# Mutating an antibody Fv against 5-hydroxyisourate hydrolase

A tryptophan marked the site on the target, 5-hydroxyisourate hydrolase, standing where a short serine-asparagine-glycine loop ran into a strand. An antibody Fv facing this surface was mutated one residue at a time, and each candidate was compared with the running best. All structures and all changes in binding were computed, and none was confirmed by measurement.

Target: MNTITTHVLDTAVGKPATGVSISLEQHGSNGWQPVSKGSTDADGRIKDLTPQGLGAGQYRLVADLASFFAASGRETLYASAQIDFVLPEQGGHYHLPFLISPWSWSTYRGS

Starting Fv: VH: QVQLVQSGAEVKKPGASVKVSCKASGYDFEFYAIHWVRQAPGQGLEWMGRINTYEGNTKYAPRLQDRVTMTRDTSTSTVYMELSSLRSEDTAVYYCARLGNPGHEDVDVWGQGTTVTVSS VL: DVVMTQSPLSLPVTLGQPASISCKSSQSLLSKFGYNALNWFQQRPGQSPRRLIYKASNRASGVPDRFSGSGSGTDFTLKISRVEAEDVGVYYCMQSLQSPYTFGQGTRLEIK

Modelled complex:
């Protein structure tokens, strides 16, 4: 089984992004289904995003950026940020962070 | 406990419609599709279709697609299966089931079944 | 549609003896992610079905270890190492690779 962690950093202010809604979804024969969801804590993280682990498959992390920036009165181009990825049958750990600002975001594979 | 509870038995005449409800509890309703499977007396299992409770989209068995409609109500965690233009061969026990998603398939949950009898 | 064919359709077994049920699909059940989307269900008399095996060989939670699944592609087997009285019922294979999901005809297991 695979595990996923994430971290949301607000690069415009150099601080963790608190209260960002994140959903982890799987695509399969039933379409997209959520497999976990949460909101980032004070450190910009979600505790136990994959409590039962994940099998092989196609997944995505979806972060609600519009609501996050609106909460601090900041205009943004983005409705959401989305990381699409594929997990193998052999288990592993994947850290997939969001680096966000009102007019730019990025991701990388961390550890 | 995770459970699926179905509405009670129905007796219908040919040409009528039936609507069976399936109320989910004990888990996040939108995380799992709900499938409908029926079983005529003395016969095997027949998959009728499923509804994605998150997106609301459906897939139906081709043999039934002109007569079956599945819907969900997320506020009550309930799915419905409606079968129209009933025939005697539609007499069966109708099950709703949570059959799991890839990576979450090791536990299935079935409703208790709803007997639908179509007779003149 | 993917056609699932079980054999035998009737399986009388002496208590304590092994049992084996074959399931063949009309096309490969190997997913693009490297697992076989083949499931085995048990239906005891008067009860709803329950899953025994998923991904061809994975035992579902709470299923006794005398049940095992094997096979790949188009040929799959369910084995019961020592049949017990509680194993009486009908066994179905089902493919979950693509819509519509399809079941085998069922294998009725009885104690003789």
């Amino acid at each position: 089984m695979n595990t996923i962690t994430t971290h949301v950093l607000d690069t415009a202010v150099g601080k963790p992004a608190t209260g960002v809604s994140i959903s982890l979804e799987q695509h399969g024969s039933n379409g997209w289904q959520p497999v976990s969801k949460g909101s980032t804590d004070a450190d910009g993280r979600i505790k136990d995003l994959t409590p039962q682990g994940l099998g092989a498959g196609q997944y995505r992390l979806v972060a609600d950026l519009a609501s996050f920036f609106a909460a601090s009165g900041r205009e943004t181009l983005y409705a959401s940020a989305q990381i699409d990825f594929v997990l193998p049958e052999q288990g592993g750990h994947y850290h997939l962070p969001f680096l966000i600002s009102p007019w730019s975001w990025s991701t990388y594979r961390g550890s | 406990q995770v459970q699926l509870v179905q509405s009670g038995a129905e007796v219908k005449k040919p040409g009528a419609s039936v609507k069976v409800s399936c109320k989910a509890s004990g888990y996040d309703f939108e995380f799992y599709a709900i499938h409908w499977v029926r079983q005529a007396p003395g016969q095997g299992l027949e998959w009728m279709g499923r509804i994605n409770t998150y997106e609301g989209n459906t897939k139906y068995a081709p043999r039934l697609q002109d007569r079956v409609t599945m819907t969900r109500d997320t506020s009550t965690s309930t799915v419905y299966m409606e079968l129209s233009s009933l025939r005697s061969e539609d007499t069966a026990v109708y099950y709703c089931a949570r059959l799991g998603n890839p990576g979450h398939e090791d536990v299935d949950v079935w409703g208790q079944g709803t007997t639908v009898t179509v007779s003149s | 549609d993917v056609v699932m064919t079980q054999s035998p359709l009737s399986l009388p077994v002496t208590l304590g003896q092994p049992a084996s049920i074959s399931c063949k699909s009309s096309q490969s059940l190997l997913s693009k992610f490297g697992y076989n989307a083949l499931n085995w269900f048990q239906q005891r008399p008067g009860q709803s079905p329950r899953r025994l095996i998923y991904k061809a060989s994975n035992r579902a939670s709470g299923v006794p270890d005398r049940f095992s699944g094997s096979g790949s592609g188009t040929d799959f087997t369910l084995k019961i190492s020592r049949v017990e009285a509680e194993d009486v019922g009908v066994y179905y294979c089902m493919q979950s690779l693509q819509s519509p999901y399809t079941f085998g005809q069922g294998t009725r297991l009885e104690i003789k």

Numbering is sequential along each chain, not by an antibody scheme. Binder residues carry a VH or VL label.

In the starting model, CDR-H2 engaged the target from Ser29 through Trp32, while CDR-H1 lay along the strand from Gln33 to Lys37. CDR-H3 reached target Gln26 and Gln52, and VL Phe33 covered a patch around target Ala56.

## VH G103R

Predicted affinity for the target after VH G103R was sharply reduced. VH Gly103, in CDR-H3, had brushed target Met1, Gln26 and Gly55, and with arginine the Fv could no longer be placed reliably. Glycine takes little room and allows unusual backbone angles, and the loop may have needed either property.

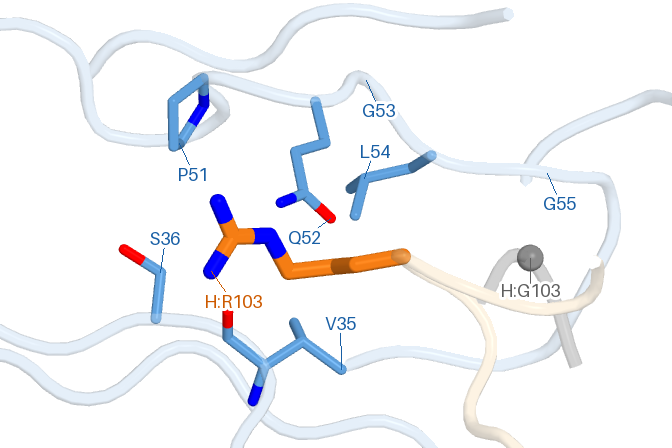
VH G103R is overlaid on the earlier pose, with the old residue gray, the new one orange and target residues, including Gln52 to Gly55, blue. Here and below, any dashes link polar atoms that lie close in one sampled model; the text counts only contacts that most of the models share.

## VH N52S

Against the target, the VH N52S form was predicted to perform far worse than the running best. VH Asn52, in CDR-H2, had hydrogen-bonded to the backbone of target Asn30 and Trp32 and rested against Gln33. The serine variant gave no trustworthy binding arrangement. Serine is also polar, but was probably too short to bridge those backbone groups.

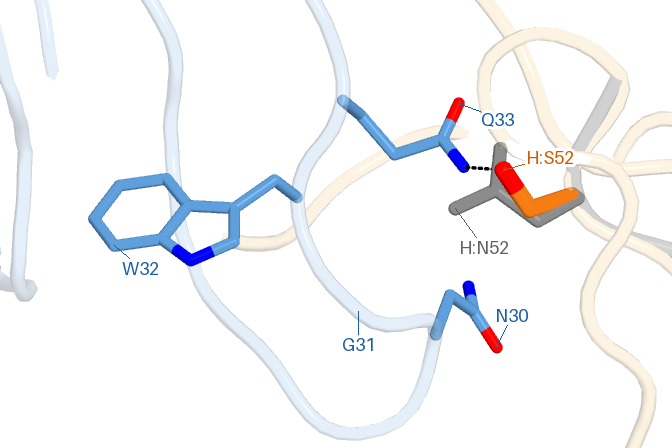
VH N52S is shown beside target Asn30, Gly31, Trp32 and Gln33.

## VH A33L

In the VH A33L variant, the binder's modelled hold on the target was weaker. VH Ala33, in CDR-H1, had nestled against target Asn30, whereas leucine only grazed Asn30 and Gln33. VH Asn57 gained hydrogen bonds to target Asn30, VH Arg50 shifted its bond from the backbone of target Ser29 to the side chain, and VH Tyr54 lost target Glu25. The added bulk seems to have nudged the neighbouring loop.

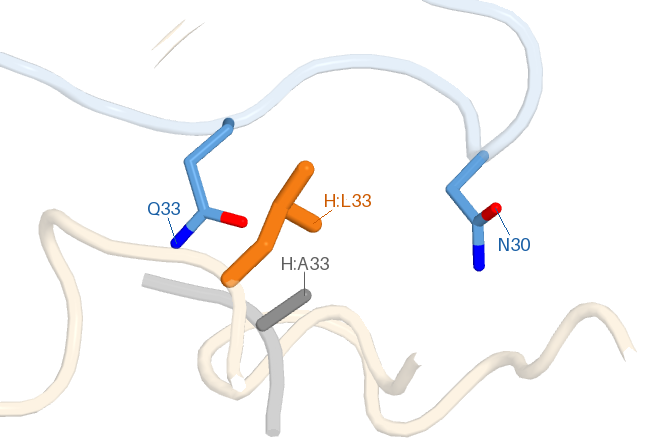
VH A33L is shown with target Asn30 and Gln33.

## VH N57T

Computed affinity after VH N57T improved, and this candidate became the running best. VH Asn57, in CDR-H2, had made only glancing contact with target Asn30, and threonine had no consistent target partner. Elsewhere, VH Glu30 gained a salt bridge to target Lys37. The local contacts did not explain the gain, which may have been indirect.

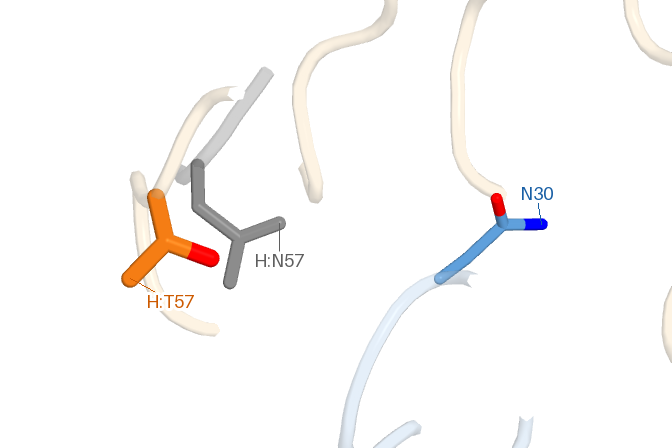
VH N57T is shown near target Asn30.

## VL S99D

The VL S99D form outperformed the running best in the prediction and was carried forward. VL Ser99, in CDR-L3, had scarcely reached target Ser29, while aspartate hydrogen-bonded to it. A carboxylate extends farther and readily accepts a bond from a hydroxyl, which plausibly helped.

The surroundings changed too. VH Arg50 gained hydrogen bonds to target Ser29 and Asn30, as did VH Thr53 to target Gln33. VH Ala33 lost its packing against target Asn30, and VH Tyr54 parted from target Glu25.

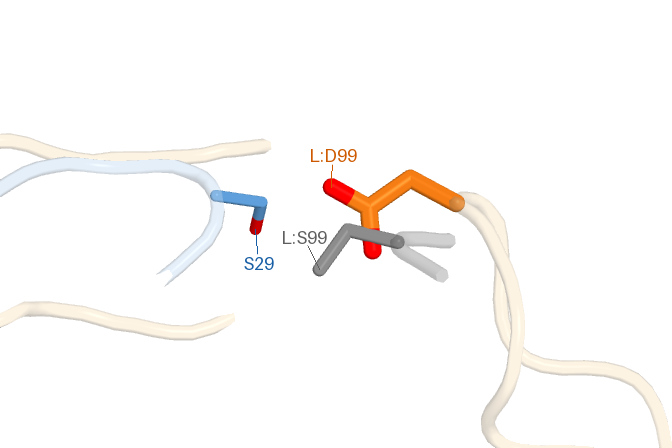
VL S99D is shown with target Ser29, the old binder overlaid on the new pose.

## VH F31M

With VH F31M, the binder's predicted hold was essentially unchanged, and phenylalanine stayed. VH Phe31, in CDR-H1, had lain across target Pro34, Val35, Ser36 and Lys37, and methionine covered the same stretch. A long, flexible nonpolar side chain could apparently stand in for the ring.

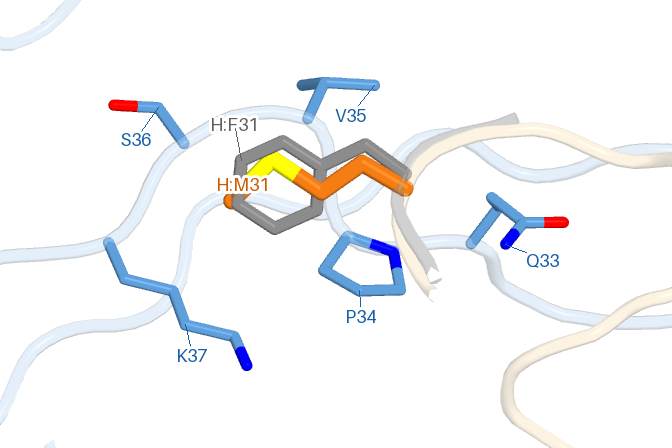
VH F31M is shown along target Gln33 to Lys37.

## VH T57Y

Expected affinity after VH T57Y fell steeply. Although VH Thr57 had lacked a steady partner when introduced, in the running best it now hydrogen-bonded with target Asn30, using backbone groups on both sides. Tyrosine merely leaned on that residue, and VH Glu55 lost its packing against target Gly31. A large ring probably fitted poorly where the smaller asparagine and threonine had been accommodated.

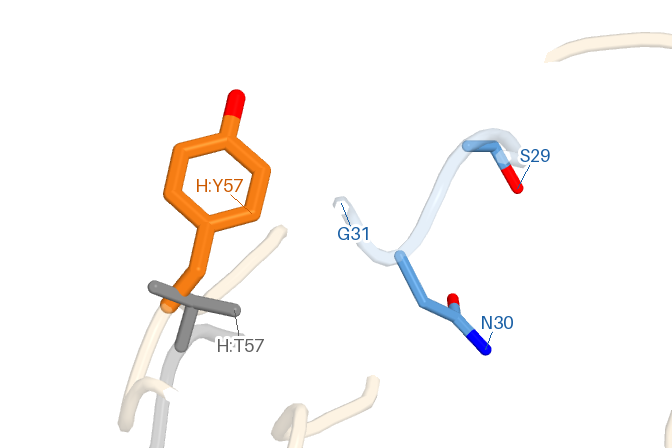
VH T57Y is shown beside target Ser29, Asn30 and Gly31.

## VH Y54P

In the calculation, the VH Y54P form fared much worse than the running best. VH Tyr54, in CDR-H2, had rested on target Pro34, and the proline variant's position on the target was uncertain. Proline removes the aromatic surface and also constrains the backbone, so lost packing, a distorted loop or both could have been responsible.

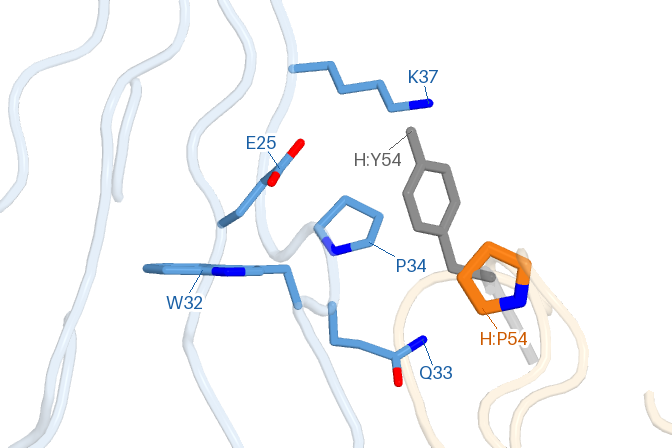
VH Y54P is overlaid on the earlier pose near target Glu25, Trp32, Gln33, Pro34 and Lys37.

## VH R50K

In the VH R50K variant, the computed hold on the target was stronger, and the mutation joined VH N57T and VL S99D in the running best. VH Arg50, in CDR-H2, had hydrogen-bonded to target Ser29 and Asn30. Lysine kept the bond to the former and lay against the latter, while VL Tyr35 lost contact with target Glu89. The slimmer side chain may have fitted this loop better with the same positive charge, even at the cost of hydrogen bonding.

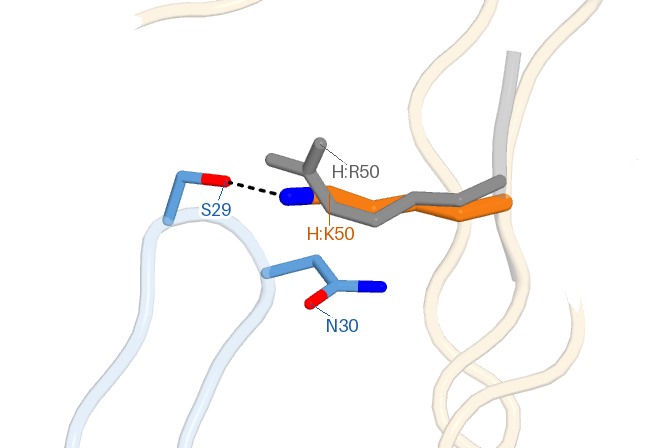
VH R50K is shown with target Ser29 and Asn30.

## VH H104Q

Predicted affinity after VH H104Q was about the same, so histidine was retained. VH His104, in CDR-H3, had sat against target Met1 and Gln52, whereas glutamine hydrogen-bonded to the backbone of target Gly55. The new interaction appeared to offset the lost packing.

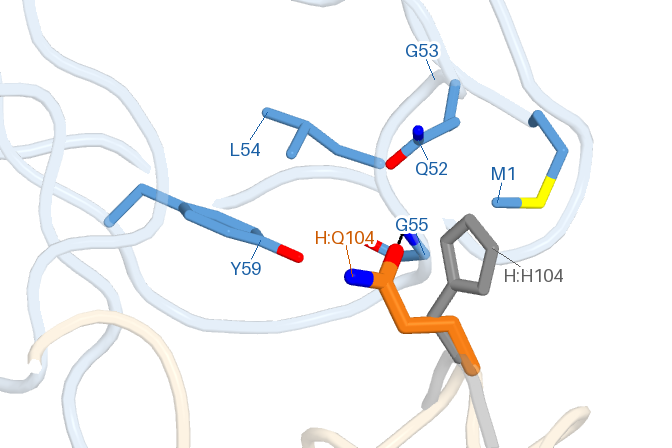
VH H104Q is shown among target Met1, Gln52 to Gly55 and Tyr59.

## VL Y35R

Against the target, the modelled VL Y35R form did worse than the running best. VL Tyr35, in CDR-L1, had pressed against target Ala56. Arginine only skimmed target Ala56 and Glu89, forming no salt bridge. Packing was also lost between VH His104 and target Met1, and between VL Lys55 and target Glu89. A nearby opposite charge was apparently no substitute for a well-seated ring.

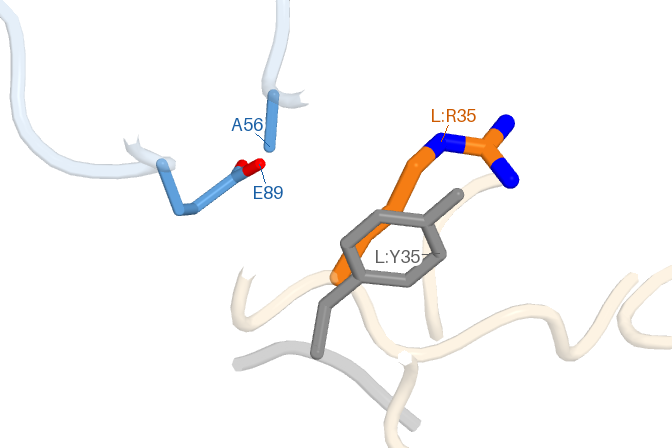
VL Y35R is shown with target Ala56 and Glu89.

## VH P102V

With VH P102V, the binder's expected hold weakened. VH Pro102, in CDR-H3, had hydrogen-bonded through its backbone to target Gln26. Valine traded that bond for packing against target Gln26, Leu54 and Tyr59. Meanwhile, VL Phe33 lost its packing with target Gln58, as did VL Lys55 with target Glu89. Proline's rigidity may have held the loop in a more useful shape.

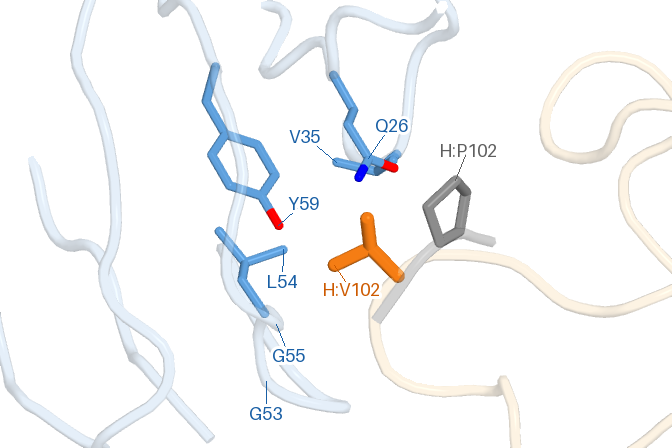
VH P102V is shown near target Gln26, Leu54 and Tyr59, the old binder overlaid on the new pose.

## VH F31I

Modelled affinity after VH F31I was reduced. Where VH Phe31 had spanned target Pro34 to Lys37, isoleucine reached only Pro34, and a new salt bridge between VH Asp28 and target Lys37 did not make up the difference. Since methionine had been tolerated, this position seemed to need reach as well as nonpolar character.

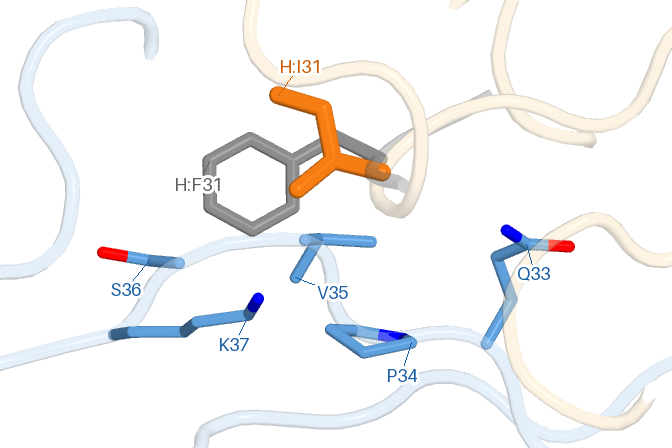
VH F31I is shown along target Gln33 to Lys37.

## VH K59N

The VH K59N form was predicted to perform on a par with the running best and was not adopted. VH Lys59, in CDR-H2, had lain against target Asn30, while asparagine made only faint contact with target Ser29 and Asn30. That packing probably contributed little.

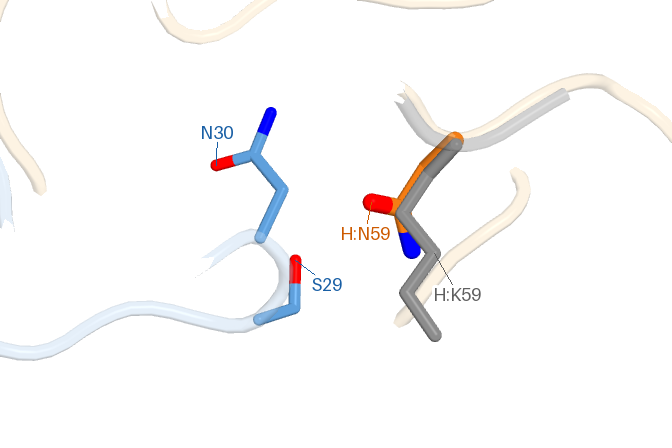
VH K59N is shown near target Ser29 and Asn30.

## VH R50K/N57T with VL S99D

The overall best design combined VH R50K/N57T with VL S99D. It was predicted to bind far better than the starting Fv, and its interface was modelled with confidence.

Final Fv: VH: QVQLVQSGAEVKKPGASVKVSCKASGYDFEFYAIHWVRQAPGQGLEWMGKINTYEGTTKYAPRLQDRVTMTRDTSTSTVYMELSSLRSEDTAVYYCARLGNPGHEDVDVWGQGTTVTVSS VL: DVVMTQSPLSLPVTLGQPASISCKSSQSLLSKFGYNALNWFQQRPGQSPRRLIYKASNRASGVPDRFSGSGSGTDFTLKISRVEAEDVGVYYCMQSLQDPYTFGQGTRLEIK

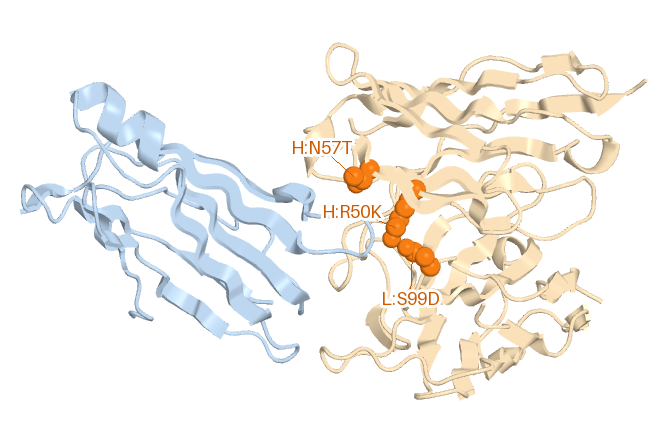
The whole final complex is shown with the target pale blue, the binder pale orange and the VH R50K/N57T and VL S99D side chains as orange spheres.

## What this target wanted from a binder

The predictions favored well-fitted polar side chains around the target's Ser29 to Trp32 segment, where every retained mutation lay. VH Lys50 and VL Asp99 hydrogen-bonded to target Ser29, while VH Asn52, VH Glu55 and VH Thr57 secured the segment's backbone.

Along the adjoining strand, they favored a long nonpolar residue at VH 31, either phenylalanine or methionine, with VH Tyr54 against target Pro34 and VH Glu30 paired with target Lys37. Across the site, the best model placed the rings of VL Phe33 and VL Tyr35 around target Ala56 and paired VL Lys55 with target Glu89. VH 59 and VH 104 each tolerated the amide side chain tried there.

The predictions disfavored added bulk at VH 33, VH 57 and VH 103, shorter reach at VH 31 and VH 52, and arginine at VL 35. They also argued against introducing proline at VH 54 or replacing it with valine at VH 102, both likely to alter loop shape.